Designing a nanobody against a bacterial Trm112 family protein

The starting design is a 118-residue nanobody that sits against the helix and loops of a bacterial Trm112 family protein. All structures and outcomes here come from computation, and no affinity has been measured.

Target: MALQPWFAQLLVCPESKKPLIYFRDENFLFCPDSKLKYRIEDDIPVLLVDEAERLSDERVAELLAAAREQGLVS

Starting nanobody: EVQLQESGGGLVQAGGSLRLSCAASGSISDLNSAGWYRQAPGKQREVVAVIFGGGNTPYVDSVKGRFTISRDNAKNTVYLQMNSLKPEDTAVYYCNVRFRARGRPSEWGKGTLVTVSS

Folding the sequences together gives this model.
Amino acid sequence: MALQPWFAQLLVCPESKKPLIYFRDENFLFCPDSKLKYRIEDDIPVLLVDEAERLSDERVAELLAAAREQGLVS
Amino acid sequence: EVQLQESGGGLVQAGGSLRLSCAASGSISDLNSAGWYRQAPGKQREVVAVIFGGGNTPYVDSVKGRFTISRDNAKNTVYLQMNSLKPEDTAVYYCNVRFRARGRPSEWGKGTLVTVSS
Repeated sequence: MALQPWFAQLLVCPESKKPLIYFRDENFLFCPDSKLKYRIEDDIPVLLVDEAERLSDERVAELLAAAREQGLVS
Repeated sequence: EVQLQESGGGLVQAGGSLRLSCAASGSISDLNSAGWYRQAPGKQREVVAVIFGGGNTPYVDSVKGRFTISRDNAKNTVYLQMNSLKPEDTAVYYCNVRFRARGRPSEWGKGTLVTVSS
């Protein structure tokens, strides 16, 4: 199940307060600044830092490259 | 287990106002999110407004400036103040709450019907 694009575009990271990147096919939200991945359960984002996956610098770089390739960032 | 009960729906003229309440059977002070969703006949359920614990409060564009989501932790209640109602706001409105507890699914109310006549 995917978030509606308008809804995804309004979401910010609770730690960094910056916009989240939504990976629609994999269905998760990503914050490059805080290096956190947030899951989505039943079309509801779980925006809790203590439940988020902390990512390695390598994984952050991979997701940023994927986001640029998919046109999710400028 | 927390149960949610919506109230405040009904028939109202276009331009009118309604206040929906979502009363929880337990504390709602420890939330991931509390939100209102709606489903019109023949359409998918859509998000209307959500309060996230981290401070996000997104609204669908069609209700911005007209609807206000809020909560009262002392009363364990989530509200949707709906002003300047339009016929296209006609739907069953559902409350949803997701708690911070890991592995706990969100809770849904049973819905309250809002009908806006022209």

Numbering runs sequentially along each chain, without an antibody scheme. The binder's Val47, Val50, Phe52, Pro58 and Val60 cover a hydrophobic patch that includes the target's Trp6, Phe7, Leu10 and Leu11. Binder residues Asn32 and Asn56 hydrogen-bond to target backbone, while the arginine-rich CDR3 loop faces a largely acidic surface. Every swap below is made in the binder.

1. Would you keep the Asn32→Ser candidate or drop it? Prediction: either way; binding barely shifts. In CDR1, Asn32 hydrogen-bonds to the backbone of target Pro45 and Leu47 and touches Val46. Serine trades all this for contact with target Leu48, suggesting those bonds are dispensable here. The starting design stays the running best.

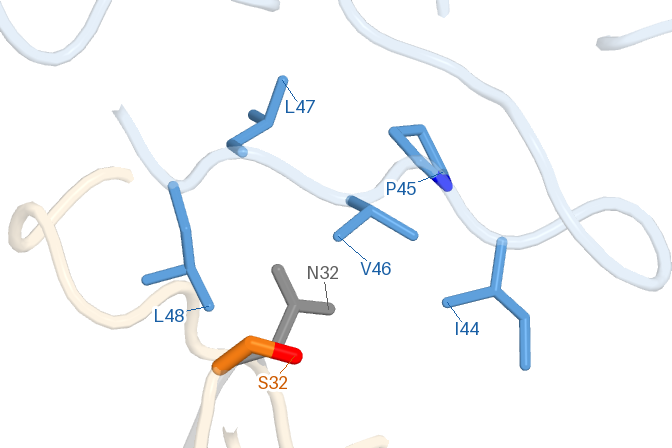
Asn32→Ser near target Pro45, Val46, Leu47 and Leu48, with the old side chain gray, the new one orange and target residues blue. These views use one predicted model apiece and draw its polar contacts as dashes; the text goes by what most predictions agree on, which may be fewer bonds.

2. Does Asn32→Phe make the modelled binder stick better? Prediction: no, it binds far worse. The candidate cannot be placed reliably on the target. Since serine is tolerated without the hydrogen bonds, the likelier problem is a bulky ring crowding the target's backbone. Asn32 stays.

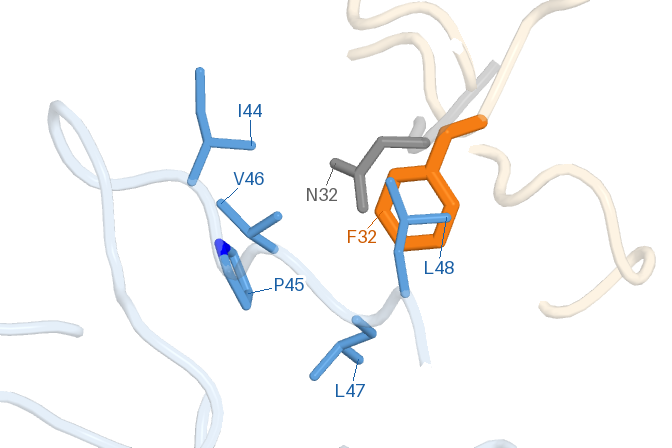
Asn32→Phe beside the target stretch from Ile44 to Leu48.

3. In which direction does Pro58→Leu + Asn96→Trp + Arg102→Lys push predicted binding? Prediction: sharply downward. Pro58 in CDR2 rests against target Phe7 and Leu10; in CDR3, Asn96 grazes target Ile44 and Arg102 meets target Glu51. No dependable complex emerges, and the blame cannot be pinned on one swap. All are dropped.

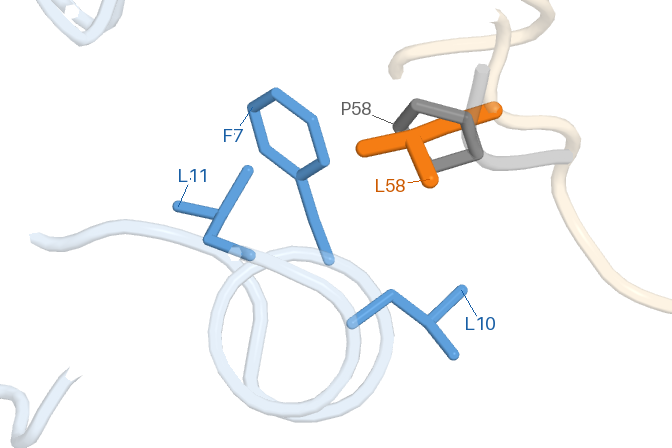
Pro58→Leu with target Phe7, Leu10 and Leu11.

4. Does Tyr59→Pro leave computed binding unchanged? Prediction: no, it falls steeply. Tyr59 in CDR2 only brushes target Trp6 and Leu10, so lost contact hardly explains why the candidate has no clear position. Proline, rigid and lacking a backbone NH, may distort the strand carrying the binder's Pro58 and Val60. Tyr59 stays.

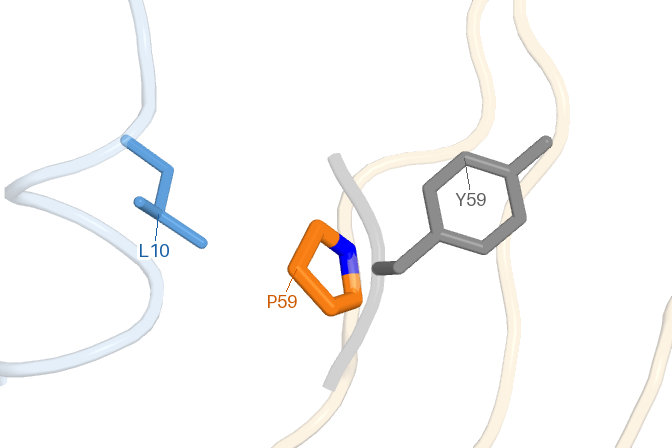
Tyr59→Pro with target Leu10.

5. Is Phe52→Leu a gain or a loss for predicted binding? Prediction: seemingly a large gain. The CDR2 ring touches target Phe7, Leu11, Pro45 and Leu47, whereas leucine keeps only Pro45. Elsewhere, binder Arg98 gains a salt bridge to target Asp42 and binder Asn56 reaches target Leu47, though Asn32 loses its bond to Leu47. Local contacts do not explain the gain; the smaller side chain may let the binder settle differently. This becomes the running best.

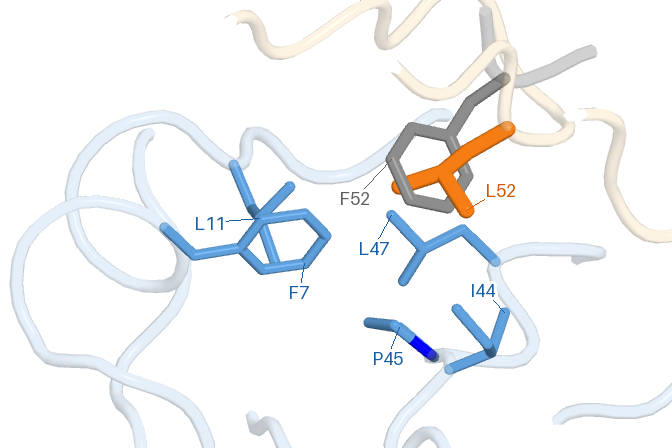
Phe52→Leu among target Phe7, Leu11, Ile44, Pro45 and Leu47.

6. True or false: Arg100→His impairs modelled recognition of the target? Prediction: true, severely. In the running best, Arg100 of CDR3 lies against target Leu48 and forms salt bridges with Asp50 and Glu51. Histidine, shorter and mostly uncharged, keeps only the Leu48 contact, and binder Arg98 also loses target Asp42. The lost charge pairing probably matters, and the swap is dropped.

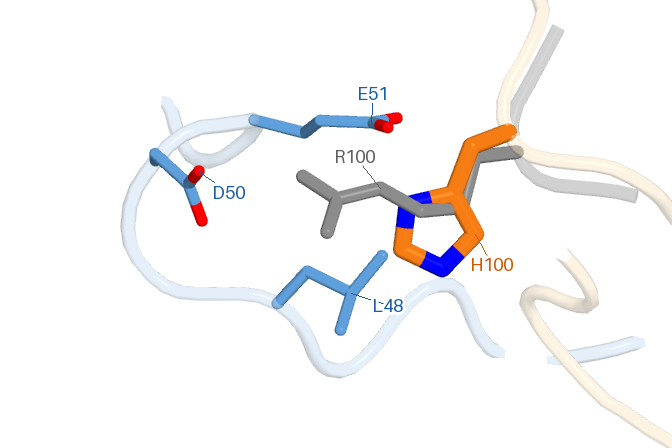
Arg100→His with target Leu48, Asp50 and Glu51.

7. Would you keep or drop Arg100→Tyr? Prediction: drop it; binding suffers badly. No trustworthy arrangement is found. Tyrosine could plausibly cover target Leu48, but it offers no positive charge to Asp50 and Glu51, echoing the histidine result.

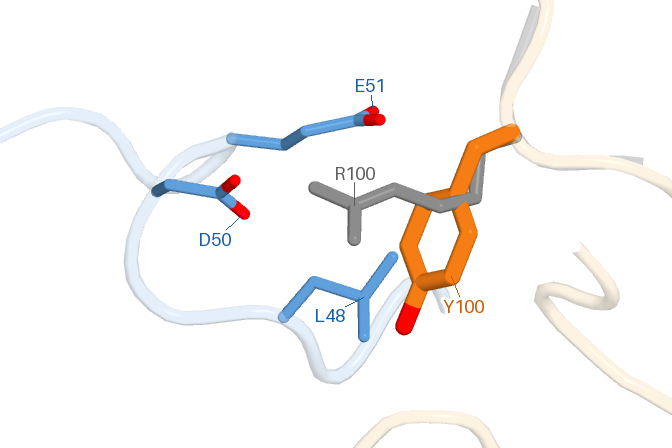
Arg100→Tyr, laid onto the earlier design's pose, with target Leu48, Asp50 and Glu51.

8. Does Asn32→Asp + Asn56→Ile + Arg102→Glu tighten the predicted grip? Prediction: no, it weakens greatly. The candidate's placement is uncertain. Aspartate cannot donate Asn32's hydrogen bond to the backbone of target Pro45, nor can isoleucine replace Asn56's bond to target Val12. Glutamate removes a like-charge encounter with target Arg39 but adds negative charge near an acidic surface. Any of these could be responsible, and none is kept.

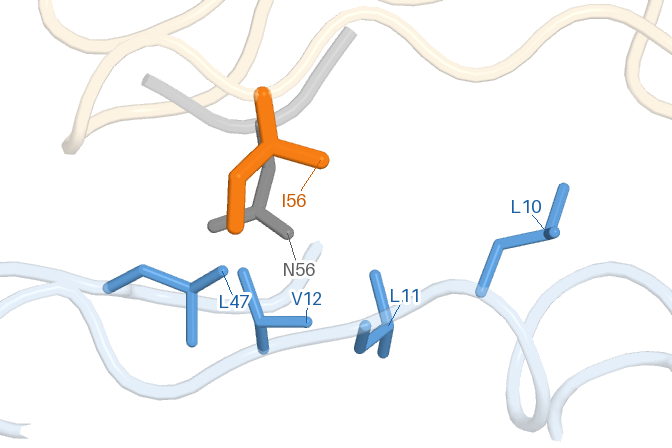
Asn56→Ile with target Leu10, Leu11, Val12 and Leu47.

9. Which way does Arg98→Phe move computed binding? Prediction: far downward. Arg98 in CDR3 forms salt bridges with target Glu41 and Asp42. With phenylalanine the binder docks differently, putting the ring against target Phe7 and Pro45. The charge seems to help hold the original orientation, so the swap is dropped.

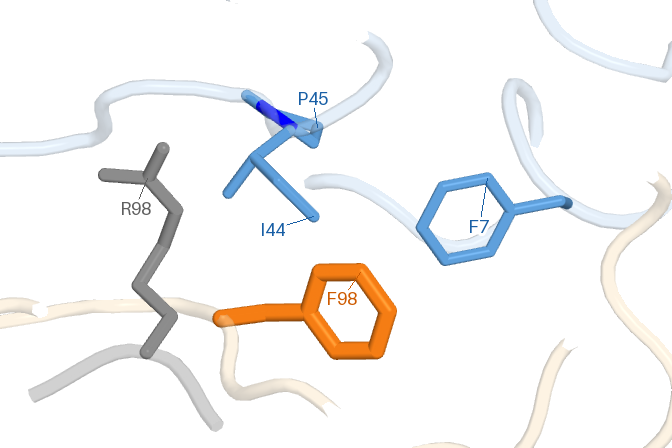
Arg98→Phe with target Phe7, Ile44 and Pro45, the old binder laid onto the new pose.

10. Does Arg98→Lys leave predicted binding where it is? Prediction: no, it goes up. Lysine preserves the salt bridges to target Glu41 and Asp42 and lies against Ile44, while the backbone of binder Ser106 gains a hydrogen bond to Asp42. A slimmer positive side chain may fit this spot better. Lys98 joins Leu52 in the running best.

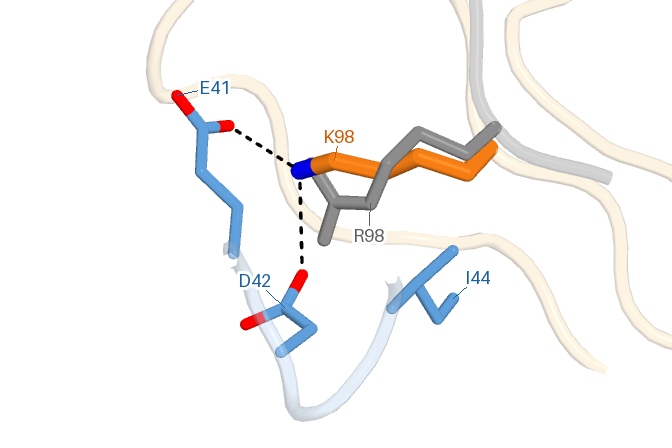
Arg98→Lys with target Glu41, Asp42 and Ile44.

11. In your view, is Ser106→Arg a modelled gain or a loss? Prediction: seemingly neither; a wash. Arginine retains this CDR3 position's backbone bond to target Asp42, adds a bond to Asp42's own backbone, and leans on Asp42 and Ile44. However, binder Lys98 loses its bridge to Asp42 and binder Gly103 its bond to target Glu41. The changes may cancel, and the running best stands.

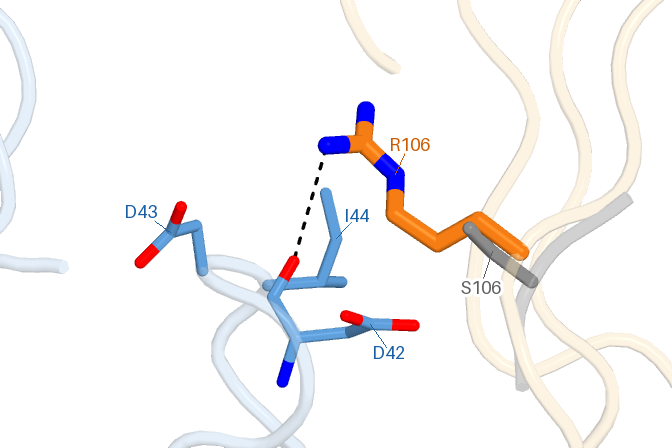
Ser106→Arg with target Asp42, Asp43 and Ile44.

12. Leu52→Phe + Gly53→Ala + Ser106→Arg would impair predicted recognition: true? Prediction: not true; recognition improves. The restored ring reaches target Phe7, Ile44 and Leu47 as well as Pro45. Ala53 in CDR2 only skims target Leu48, and Arg106 again engages target Asp42 and Ile44 while Lys98's bridge to Asp42 disappears. Binder Asn32 regains its bond to target Leu47. Arg106 alone makes little difference, and the other swaps are not separated, so credit belongs to the combination. All three enter the running best.

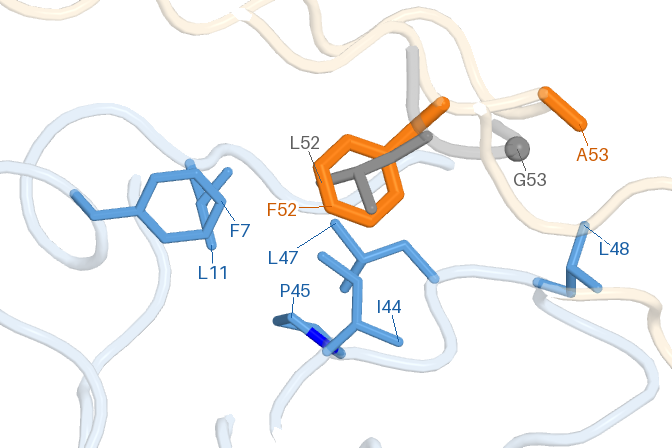
Leu52→Phe + Gly53→Ala with target Phe7, Ile44, Pro45, Leu47 and Leu48.

13. Is Asn32→Tyr + Gly54→Tyr + Arg100→Leu one to keep or to drop? Prediction: drop it; binding is much poorer. The complex cannot be modelled with confidence. Rings replace Asn32, against the target's backbone, and Gly54, at the fringe of target Pro14, Lys17 and Leu47. Leucine forfeits Arg100's bridge to target Asp50. Earlier candidates make positions 32 and 100 suspects, without isolating a cause.

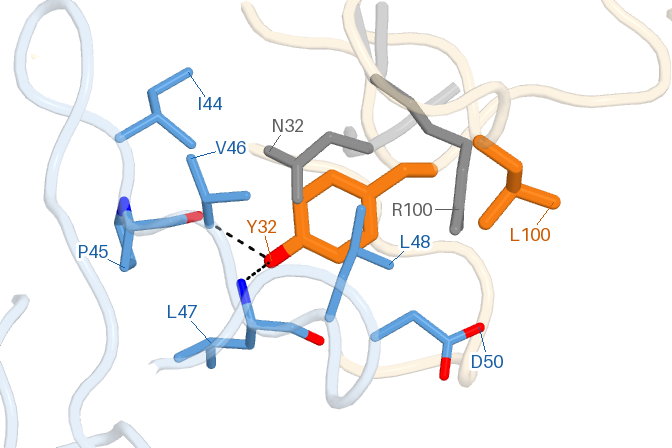
Asn32→Tyr + Arg100→Leu with target Ile44 to Leu48 and Asp50.

14. Does Arg106→Leu strengthen computed binding? Prediction: no, it stays roughly level. Leucine still touches target Asp42 and Ile44 and keeps the bond made by its own backbone. The side-chain hydrogen bond goes, but binder Lys98 recovers its bridge to Asp42. Charge appears optional at position 106, and Arg106 remains.

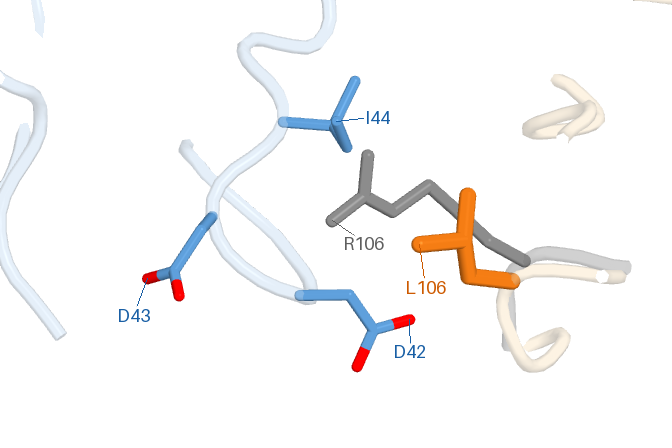
Arg106→Leu with target Asp42, Asp43 and Ile44.

15. Where does Asn56→Trp + Pro105→Asn + Arg106→Phe send predicted binding? Prediction: a long way down. No convincing placement results. Tryptophan may be too large for Asn56's niche among target Leu11, Val12 and Leu47. Losing Pro105 could loosen CDR3 beside target Asp42, where Phe106 also brings a ring. These effects cannot be separated, and the set is dropped.

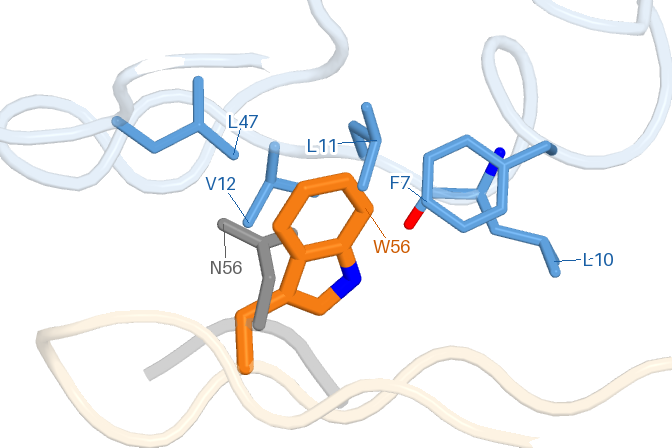
Asn56→Trp, laid onto the earlier design's pose, with target Phe7, Leu10, Leu11, Val12 and Leu47.

16. Is modelled binding unchanged by Phe52→Asn? Prediction: no, it drops heavily. The candidate lacks a reliable binding mode. Target Phe7, Ile44, Pro45 and Leu47 form a greasy surface that accepts phenylalanine or leucine, and burying a polar amide there is probably costly. Phe52 stays.

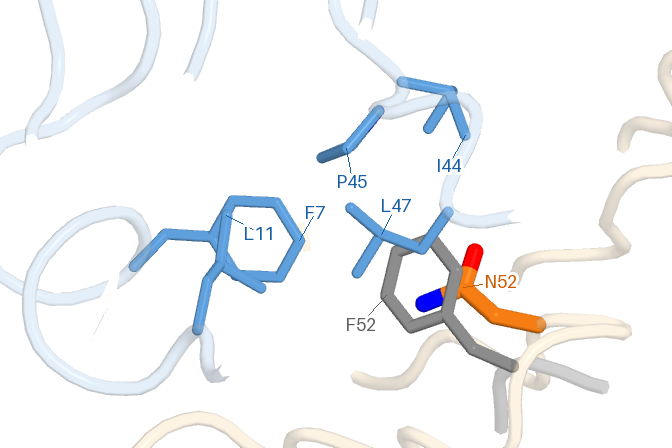
Phe52→Asn among target Phe7, Leu11, Ile44, Pro45 and Leu47.

17. Would you call Tyr59→Phe + Gly103→Asn + Arg104→Lys a predicted gain or a loss? Prediction: seemingly neither. Position 59 still only grazes target Trp6 and Leu10. In CDR3, position 103 bonds to target Glu41 through its backbone, which asparagine preserves, and position 104 remains peripheral. The running best is unchanged.

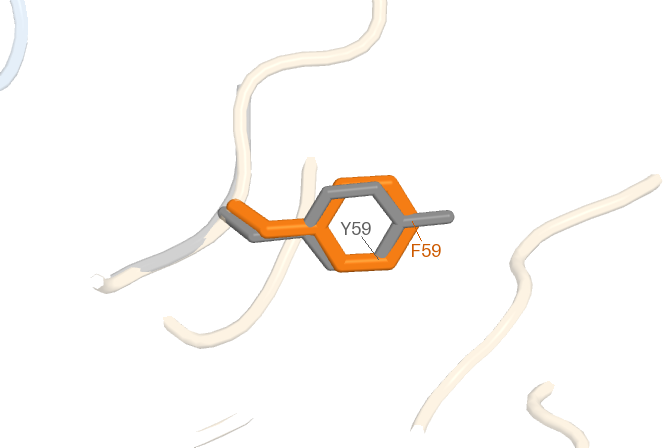
Tyr59→Phe, with no target residue close enough to be drawn.

18. True or false: Tyr59→Met harms computed recognition? Prediction: false; it holds steady. Methionine stays just as marginal to target Trp6 and Leu10, while binder Asn56 trades contact with target Leu11 and Leu47 for Leu10 and Val12. This supports a backbone explanation for the proline result. The swap is not carried forward.

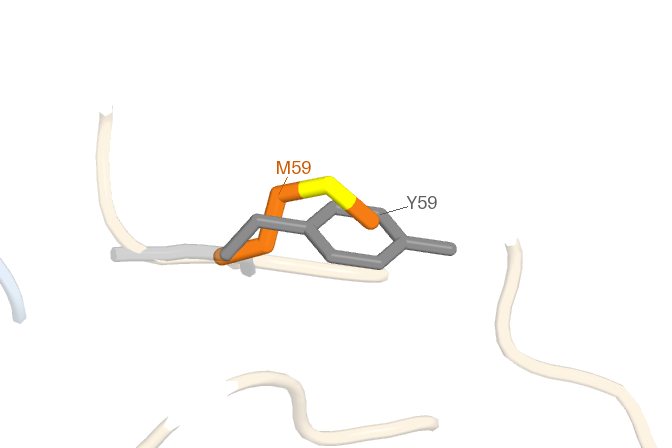
Tyr59→Met, with no target residue close enough to be drawn.

The best design overall is candidate 12, which differs from the start by Gly53→Ala + Arg98→Lys + Ser106→Arg. Its interface is modelled with confidence, and it is predicted to bind far better than the starting nanobody.

Final nanobody: EVQLQESGGGLVQAGGSLRLSCAASGSISDLNSAGWYRQAPGKQREVVAVIFAGGNTPYVDSVKGRFTISRDNAKNTVYLQMNSLKPEDTAVYYCNVKFRARGRPREWGKGTLVTVSS

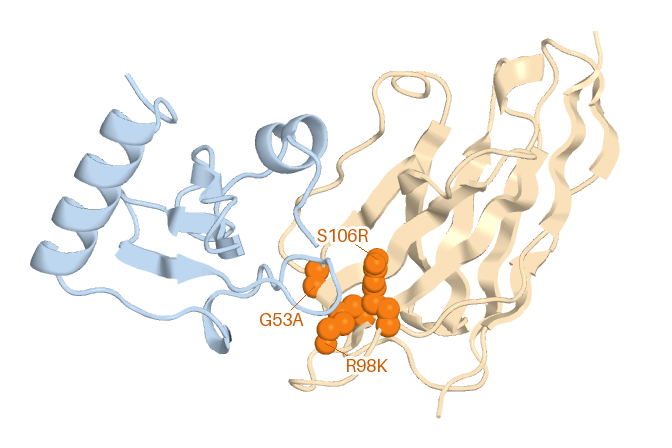
The whole final complex, with the target pale blue, the binder pale orange and side chains that differ from the start shown as orange spheres.

For this target, the predictions favor hydrophobic cover beside well-placed positive charge. Binder Val47, Val50, Phe52, Pro58 and Val60 cover the surface around target Trp6, Phe7, Leu10, Leu11 and Ile44. Position 52 needs a hydrophobic side chain, with the choice of leucine or phenylalanine apparently depending on the other residues present. Position 98 does best with lysine facing target Glu41, and position 100 with arginine facing target Asp50.

The predictions also favor a small polar residue at binder position 32. Asn56 is worth retaining for its bond to the target's backbone, though it is never changed alone. Position 106 accepts serine, arginine or leucine, and position 59 accepts tyrosine, phenylalanine or methionine. The changes to avoid are a ring at 32, a polar amide at 52, proline at 59, and loss of positive charge at 98 or 100.